User: The target is a HIRAN domain-containing protein from Cytophagales.

Target sequence: MAKIIKIPSAFVYESKVVGVSHANADGTSRQEIIRREVAEDDPLFLELEPENEFDPNAVKVLSRERNQIGYLKTELAEQVRSALINQTTIYTRALWVNGEKMLGVGIRIELVS

Starting binder sequence: QKKLSLTEEKQLKKFLIYQFLDFYDKMQELLKKKKEGDPDYKKLAKKIKKRTERFLKFVKKVAEDSDDPEIKELYENFKEEIEEFFKKLQ

Predicted structure:
Amino acid sequence: MAKIIKIPSAFVYESKVVGVSHANADGTSRQEIIRREVAEDDPLFLELEPENEFDPNAVKVLSRERNQIGYLKTELAEQVRSALINQTTIYTRALWVNGEKMLGVGIRIELVS
Amino acid sequence: QKKLSLTEEKQLKKFLIYQFLDFYDKMQELLKKKKEGDPDYKKLAKKIKKRTERFLKFVKKVAEDSDDPEIKELYENFKEEIEEFFKKLQ
């Protein structure tokens, strides 16, 4: 295979996923999803939540299986929202998973153009 | 399981390529540490091998759920590159 050259990232963000302790609308536990489906370096996905009556800029964070584990912090969601709308390439992965009873998830987001 | 739109499949293909390139960089760093005799080399190699295996499992599932021959080709190419890397590393 020919050598693969990495595409440089334009912007990089590192943050913590919020809302990880809540249940999803269908009753599923975000904590159980994290325990089952999220490990360091796993892919994560970002999804706009246009129906969110409380925060129209809300950005959901999804596991590799596309199950919601939480949200981006409001300020970060605002910074990446236009990239999501414009379908800019976004590379998102779990930066870390820490905790025993209550798991926390670090997230790294790279906007690649 | 879930059928993606054409736009979503395009973004997924780009995401898979970018994630593979990130692993490729990590594999190149591993070769450097081996050459330098870094004492952490074996621990790092085991860690990266496990992570690339998780990645390939994910891509395989995506390829099995997709009708897109390009996604299936990506899986086979990533698998070959990663497996050849660790085969030669030993």

The structures and binding effects discussed here, however plausible, are computed rather than measured.

What does K26R+R51M do to the binder?

Advisor: The predicted effect is negative. Position 26 in helix 1 stays positive, while position 51 in helix 2 loses its charge. Neither this design nor the starting one docks reliably, so contacts cannot explain the difference. The starting sequence remains the parent, the design on which the next replacements are made.

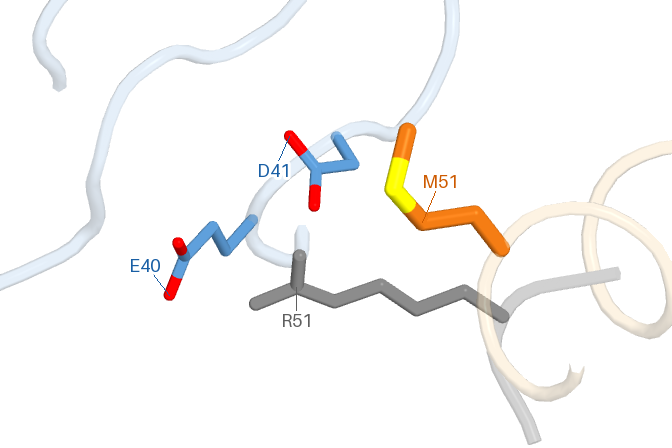
R51M near target E40 and D41, with the old side chain gray, the new one orange and target residues blue. Throughout, dashed lines are the polar contacts of just the one model drawn; some don't hold up in repeat predictions, and the text doesn't count them.

User: What about Q19F+K47W+R51K+R54K?

Advisor: Predicted binding is reduced. Aromatic rings replace polar side chains in helices 1 and 2, and lysines replace arginines in helix 2. Placement on the target is still uncertain, leaving the cause open.

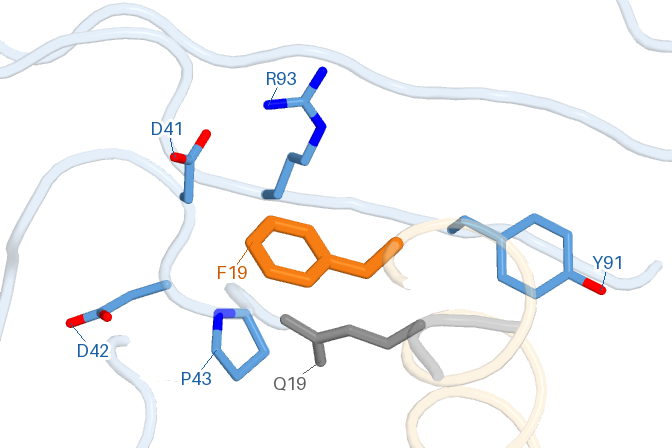
Q19F beside target D41, D42, P43, Y91 and R93.

User: And Y18K+Q19T+F20Y+F86L?

Advisor: This is predicted to be deleterious. It alters three consecutive residues of helix 1 and shrinks a hydrophobic side chain in helix 3. Without a dependable model of the complex, no single replacement can be blamed.

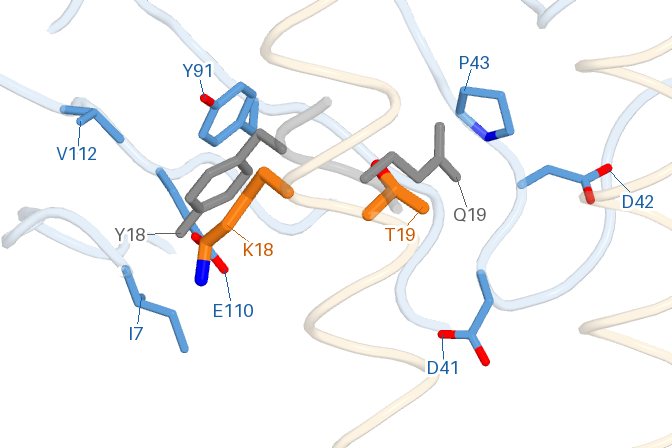
Y18K and Q19T with target I7, D41, Y91, E110 and V112.

User: How does Q19V fare?

Advisor: It has a negative predicted effect. Valine lacks glutamine's hydrogen-bonding amide and is less suited to a helix. Either could matter, but there is no reliable interface to check.

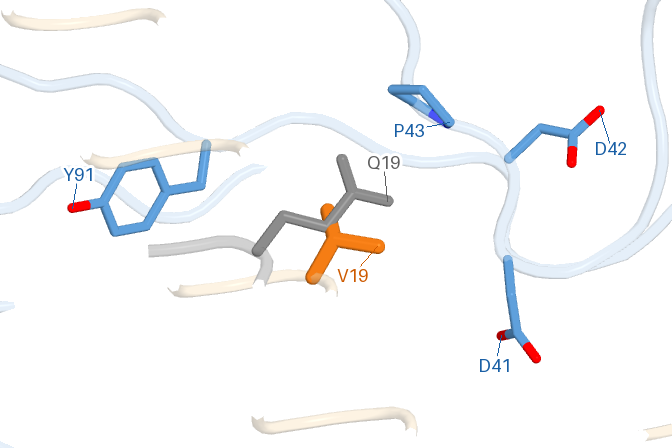
Q19V near target D41, D42, P43 and Y91.

User: What happens with L12Q+F15E+F20W+R51Y?

Advisor: Predicted binding is reduced. Hydrophobic positions 12 and 15 in helix 1 turn polar, and large rings arrive at 20 and 51. The binder again finds no definite position, so the reason is unclear.

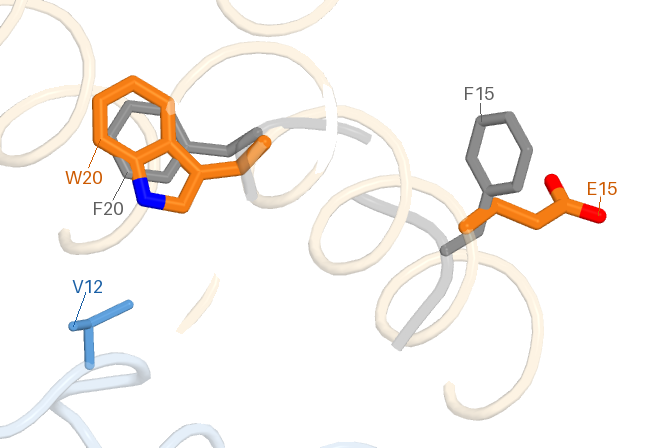
F15E and F20W with target V12, the old binder laid onto the new pose.

User: What about F20L+D22K?

Advisor: The pair is predicted to be deleterious. It removes a ring and reverses a charge in helix 1, but yields no trustworthy contacts to interpret. The parent is still the starting sequence.

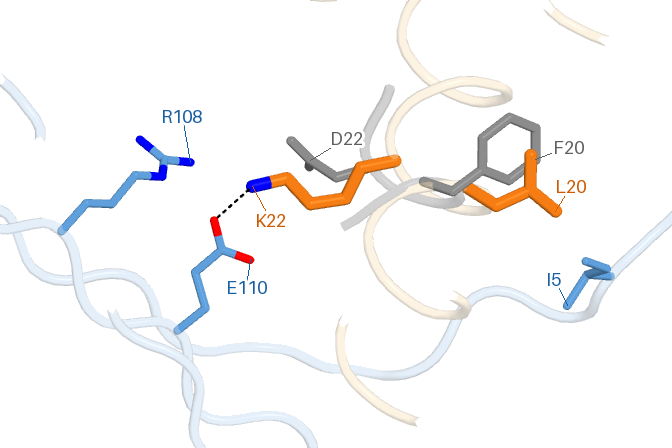
D22K and F20L with target I5, R108 and E110, the old binder laid onto the new pose.

User: And D22H?

Advisor: Predicted binding is improved, and the binder now docks convincingly. Its H22 hydrogen-bonds to target D41 and rests against both that loop residue and R93 on a target strand. Aspartate would probably be repelled by D41, whereas histidine can donate a hydrogen bond and, being mostly neutral, tolerate the nearby arginine. That may also set it apart from lysine, although D22K comes only with F20L. D22H is carried forward.

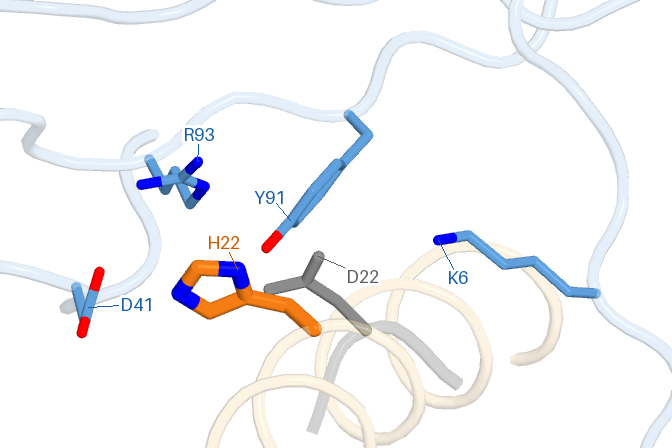
D22H among target K6, D41, Y91 and R93.

User: What does K14L+R54W do?

Advisor: The predicted effect is negative, and the docking becomes uncertain again. In the parent, K14 lies against target T89, and R54 forms a salt bridge with target D42, despite the like charge of target R64 nearby. Tryptophan cannot keep that bridge, a plausible cost, but K14L could contribute too.

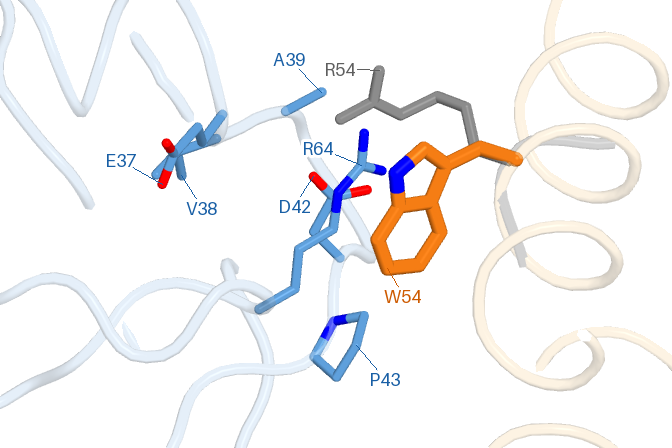
R54W near target E37, A39, D42 and R64, the variant laid onto the earlier design's pose.

User: How about Q19T?

Advisor: Predicted binding is sharply reduced. The parent's Q19 hydrogen-bonds to the backbone of target D41 and to target Y91, and also leans on that tyrosine. Threonine is polar but probably too short to link the loop and strand in this way, and no clear binding mode survives.

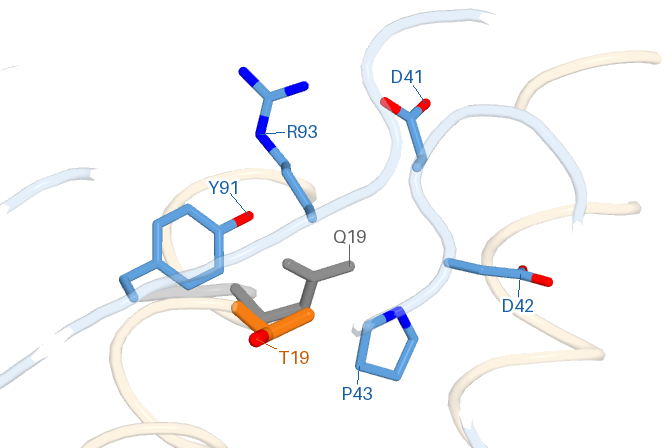
Q19T beside target D41, D42, P43, Y91 and R93.

User: And Q11E+I17Q+Y18V+K26R?

Advisor: This design is predicted to be strongly deleterious, with no reliable docking. In the parent, Q11 hydrogen-bonds to the backbone of target Q87, and Y18 sits against target I7, Y91 and V112. Glutamate cannot donate a hydrogen bond as glutamine does, and valine covers less surface than tyrosine. These are likelier causes than the replacements at I17 and K26, which only graze target I4 and D41 respectively.

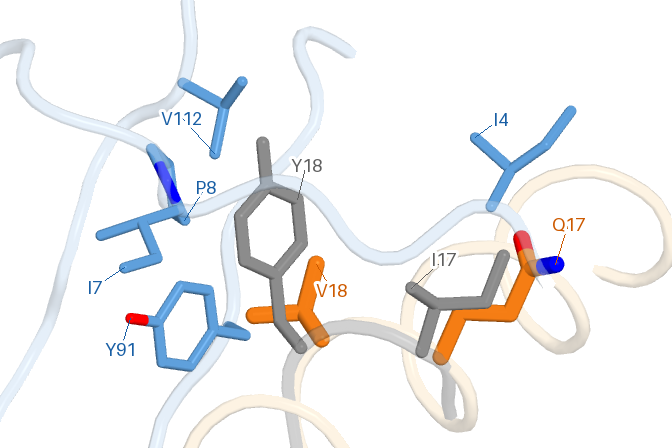
Y18V and I17Q with target I4, I7, P8, Y91 and V112.

User: What about F15A+Y18S+L21V+R54K?

Advisor: The predicted effect is strongly negative. The parent's F15 covers target P43, F45 and Y91, its Y18 covers the neighboring patch, and its L21 meets target I4 and K6. Shrinking them together probably strips away too much nonpolar contact, and the binder loses its defined position. R54K keeps the charge facing target D42, though with less reach.

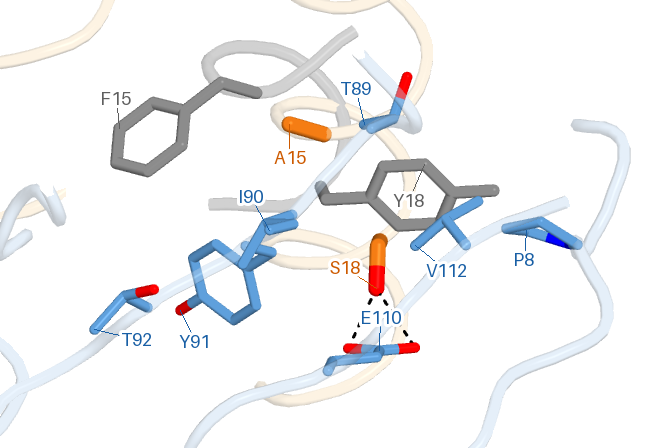
Y18S and F15A with target P8, T89, I90, Y91 and V112.

User: What happens with R51Y?

Advisor: Predicted binding is greatly reduced. Binder R51 lies along target E40 and D41 and forms salt bridges with them. Tyrosine removes the charge and puts a rigid ring against this acidic loop, and either might explain why the docking is no longer credible. The parent still carries only D22H.

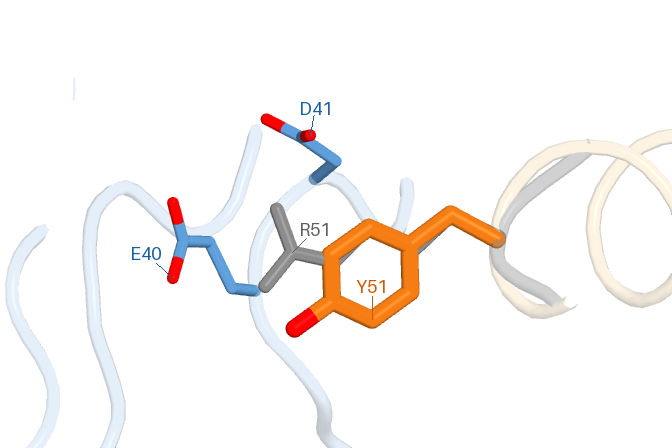
R51Y near target E40 and D41, the variant laid onto the earlier design's pose.

User: And K14I+L74F?

Advisor: The pair is predicted to be beneficial and joins the parent. Binder I14 contacts target T89 as lysine does, and its nonpolar branches may suit the threonine's methyl group. Position 74 in helix 3 has no lasting target contact before or after.

The binder also shifts. Its L4 and E8 meet target R66, with E8 close to the like-charged target E47. Meanwhile Q11 loses its bond to target Q87, F15 leaves target F45, and Y18 no longer nestles against target I7. These mixed changes do not show which replacement helps.

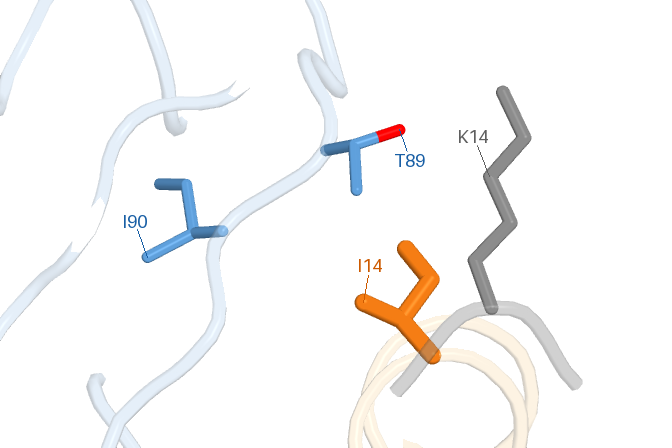
K14I beside target T89 and I90.

User: How does Y18K+R51S fare?

Advisor: Predicted binding is improved, so both are kept. Like the tyrosine, binder K18 hydrogen-bonds to the backbone of target I7 and lies against target Y91 and V112. It gives up target T89 but adds side-chain contact with I7, a hydrogen bond to target S9 and a salt bridge with target E110. Lysine seems to suit this spot by laying its carbon chain on nonpolar surface while its tip reaches polar partners. Its earlier appearance involves other replacements and an undocked parent.

Binder S51 loses arginine's salt bridge with target E40 and only brushes the loop. Charge at 51 therefore looks dispensable here, suggesting that bulk is part of the trouble with R51Y. The binder shifts again, leaving target R66 and E47, as Q11 regains its bond to target Q87 and I14 reaches target I7. Neither replacement can take sole credit.

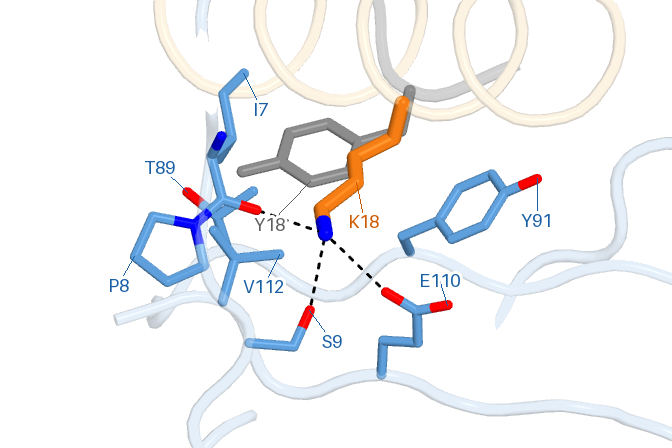
Y18K among target I7, S9, Y91, E110 and V112.

User: What about K61V?

Advisor: Predicted binding is essentially unchanged. K61 in helix 2 forms a salt bridge with target E65, whereas valine makes no persistent contact. The bridge seems to add little, perhaps because it is exposed to water. The parent keeps K61.

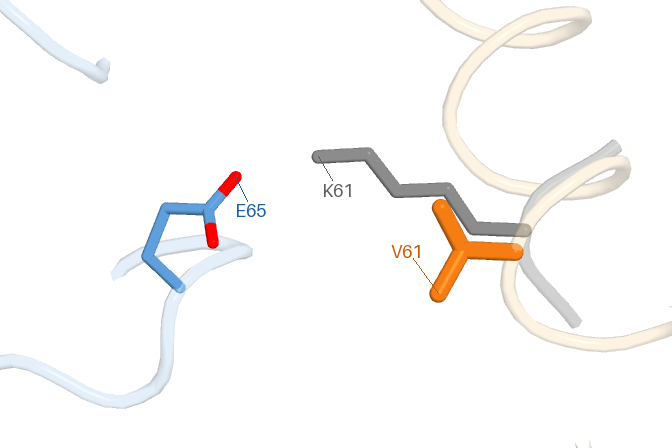
K61V near target E65.

User: And Q11N+N77F?

Advisor: The predicted effect is positive, and both are carried forward. Binder N11 keeps glutamine's hydrogen bond to the backbone of target Q87 and its contact with target T89, and now hydrogen-bonds to T89 as well. The shorter amide may fit this loop more closely. Position 77 in helix 3 stays off the interface but could act through the binder's fold. Elsewhere, binder R54 trades contact with target A39 for D42, and binder F55 reaches target P43.

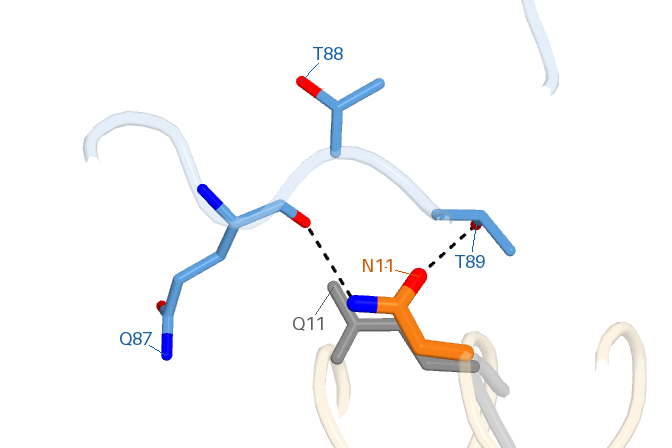
Q11N beside target Q87, T88 and T89.

User: What does F15I+L21S+F23L+F55A do?

Advisor: It is predicted to be beneficial and becomes the parent. Binder I15 keeps target Y91 and trades P43, F45 and T92 for I90. Unlike the earlier alanine or glutamate, it preserves a sizable hydrophobic side chain. Binder S21 skims target I4 to K6, where leucine only grazes I5. L23 retains phenylalanine's contact with target D41, while A55 gives up target P43.

Binder T7 and F20 gain contacts with target Q87 and I4 respectively, and D25 forms a salt bridge with target K6. However, binder Q19 loses its hydrogen bonds to target D41 and Y91, and R54 loses its bond to the backbone of target E40. Smaller side chains may let the helices settle differently, but their individual effects are unresolved.

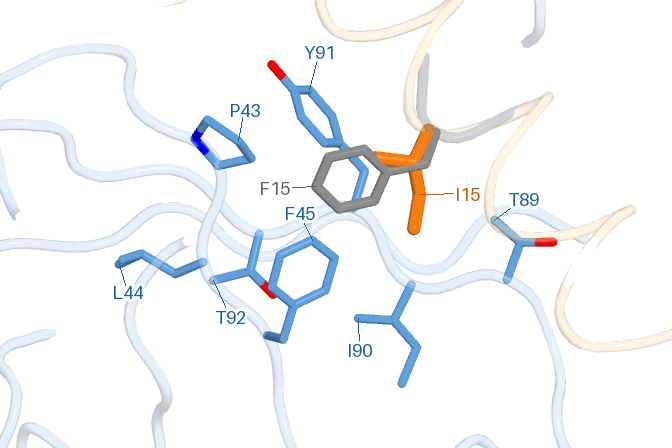
F15I with target P43, F45, I90, Y91 and T92.

User: And Q19T+K47R?

Advisor: This is predicted to be about neutral, so the parent stays. Binder R47 keeps lysine's salt bridge with target E40. T19 only skims target P43 and Y91, where glutamine rests on Y91, and I15 loses target I90. The contrast with Q19T alone probably arises because Q19 has no hydrogen bonds left to lose in this parent, though K47R could also compensate.

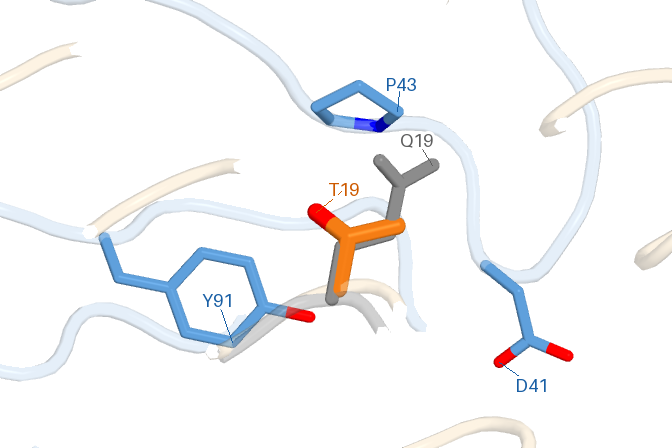
Q19T near target D41, P43 and Y91.

User: Which design is best overall, and what does this target want from a binder?

Advisor: The best carries Q11N+K14I+F15I+Y18K+L21S+D22H+F23L+R51S+F55A+L74F+N77F. Its predicted binding is far better than the start's, and its interface is modelled with confidence.

Final binder sequence: QKKLSLTEEKNLKIILIKQFSHLYDKMQELLKKKKEGDPDYKKLAKKIKKSTERALKFVKKVAEDSDDPEIKEFYEFFKEEIEEFFKKLQ

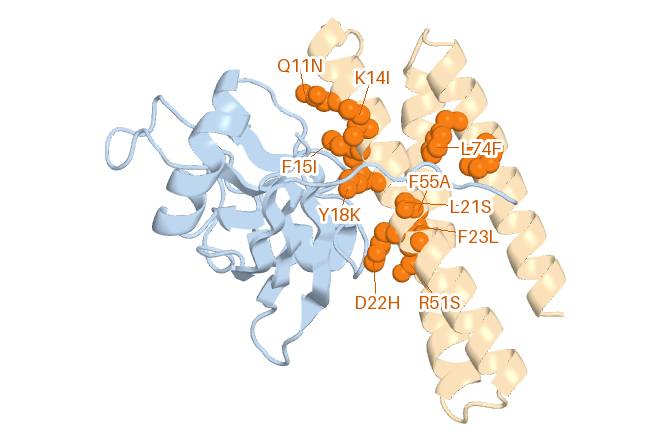
The final complex, with the target pale blue, the binder pale orange and side chains that differ from the start as orange spheres.

The predictions favor a helix 1 that combines nonpolar contact with well-placed polar groups. The clearest gain is histidine at binder position 22, which ends up hydrogen-bonding to target D41 and R93. With support only from combined replacements, they also favor a short amide at 11 for target Q87 and T89, branched hydrophobic residues at 14 and 15 for target T89, I90, Y91 and V112, and lysine at 18 for target I7, S9 and E110. Binder I17, F20, Y24 and D25 extend the interface along the target's N-terminal stretch.

The target's acidic loop, E40 to D42, is met by positive side chains at binder positions 26, 47 and 54 and a small hydrogen-bonding serine at 51. Nearby, binder F58 covers target P43 and F45, while the salt bridge from 61 appears optional.

The predictions argue against aspartate at 22, tyrosine at 51 and shortening Q19 while it holds hydrogen bonds. Less certainly, they disfavor tryptophan at 54 and very small side chains at 15 and 18 together.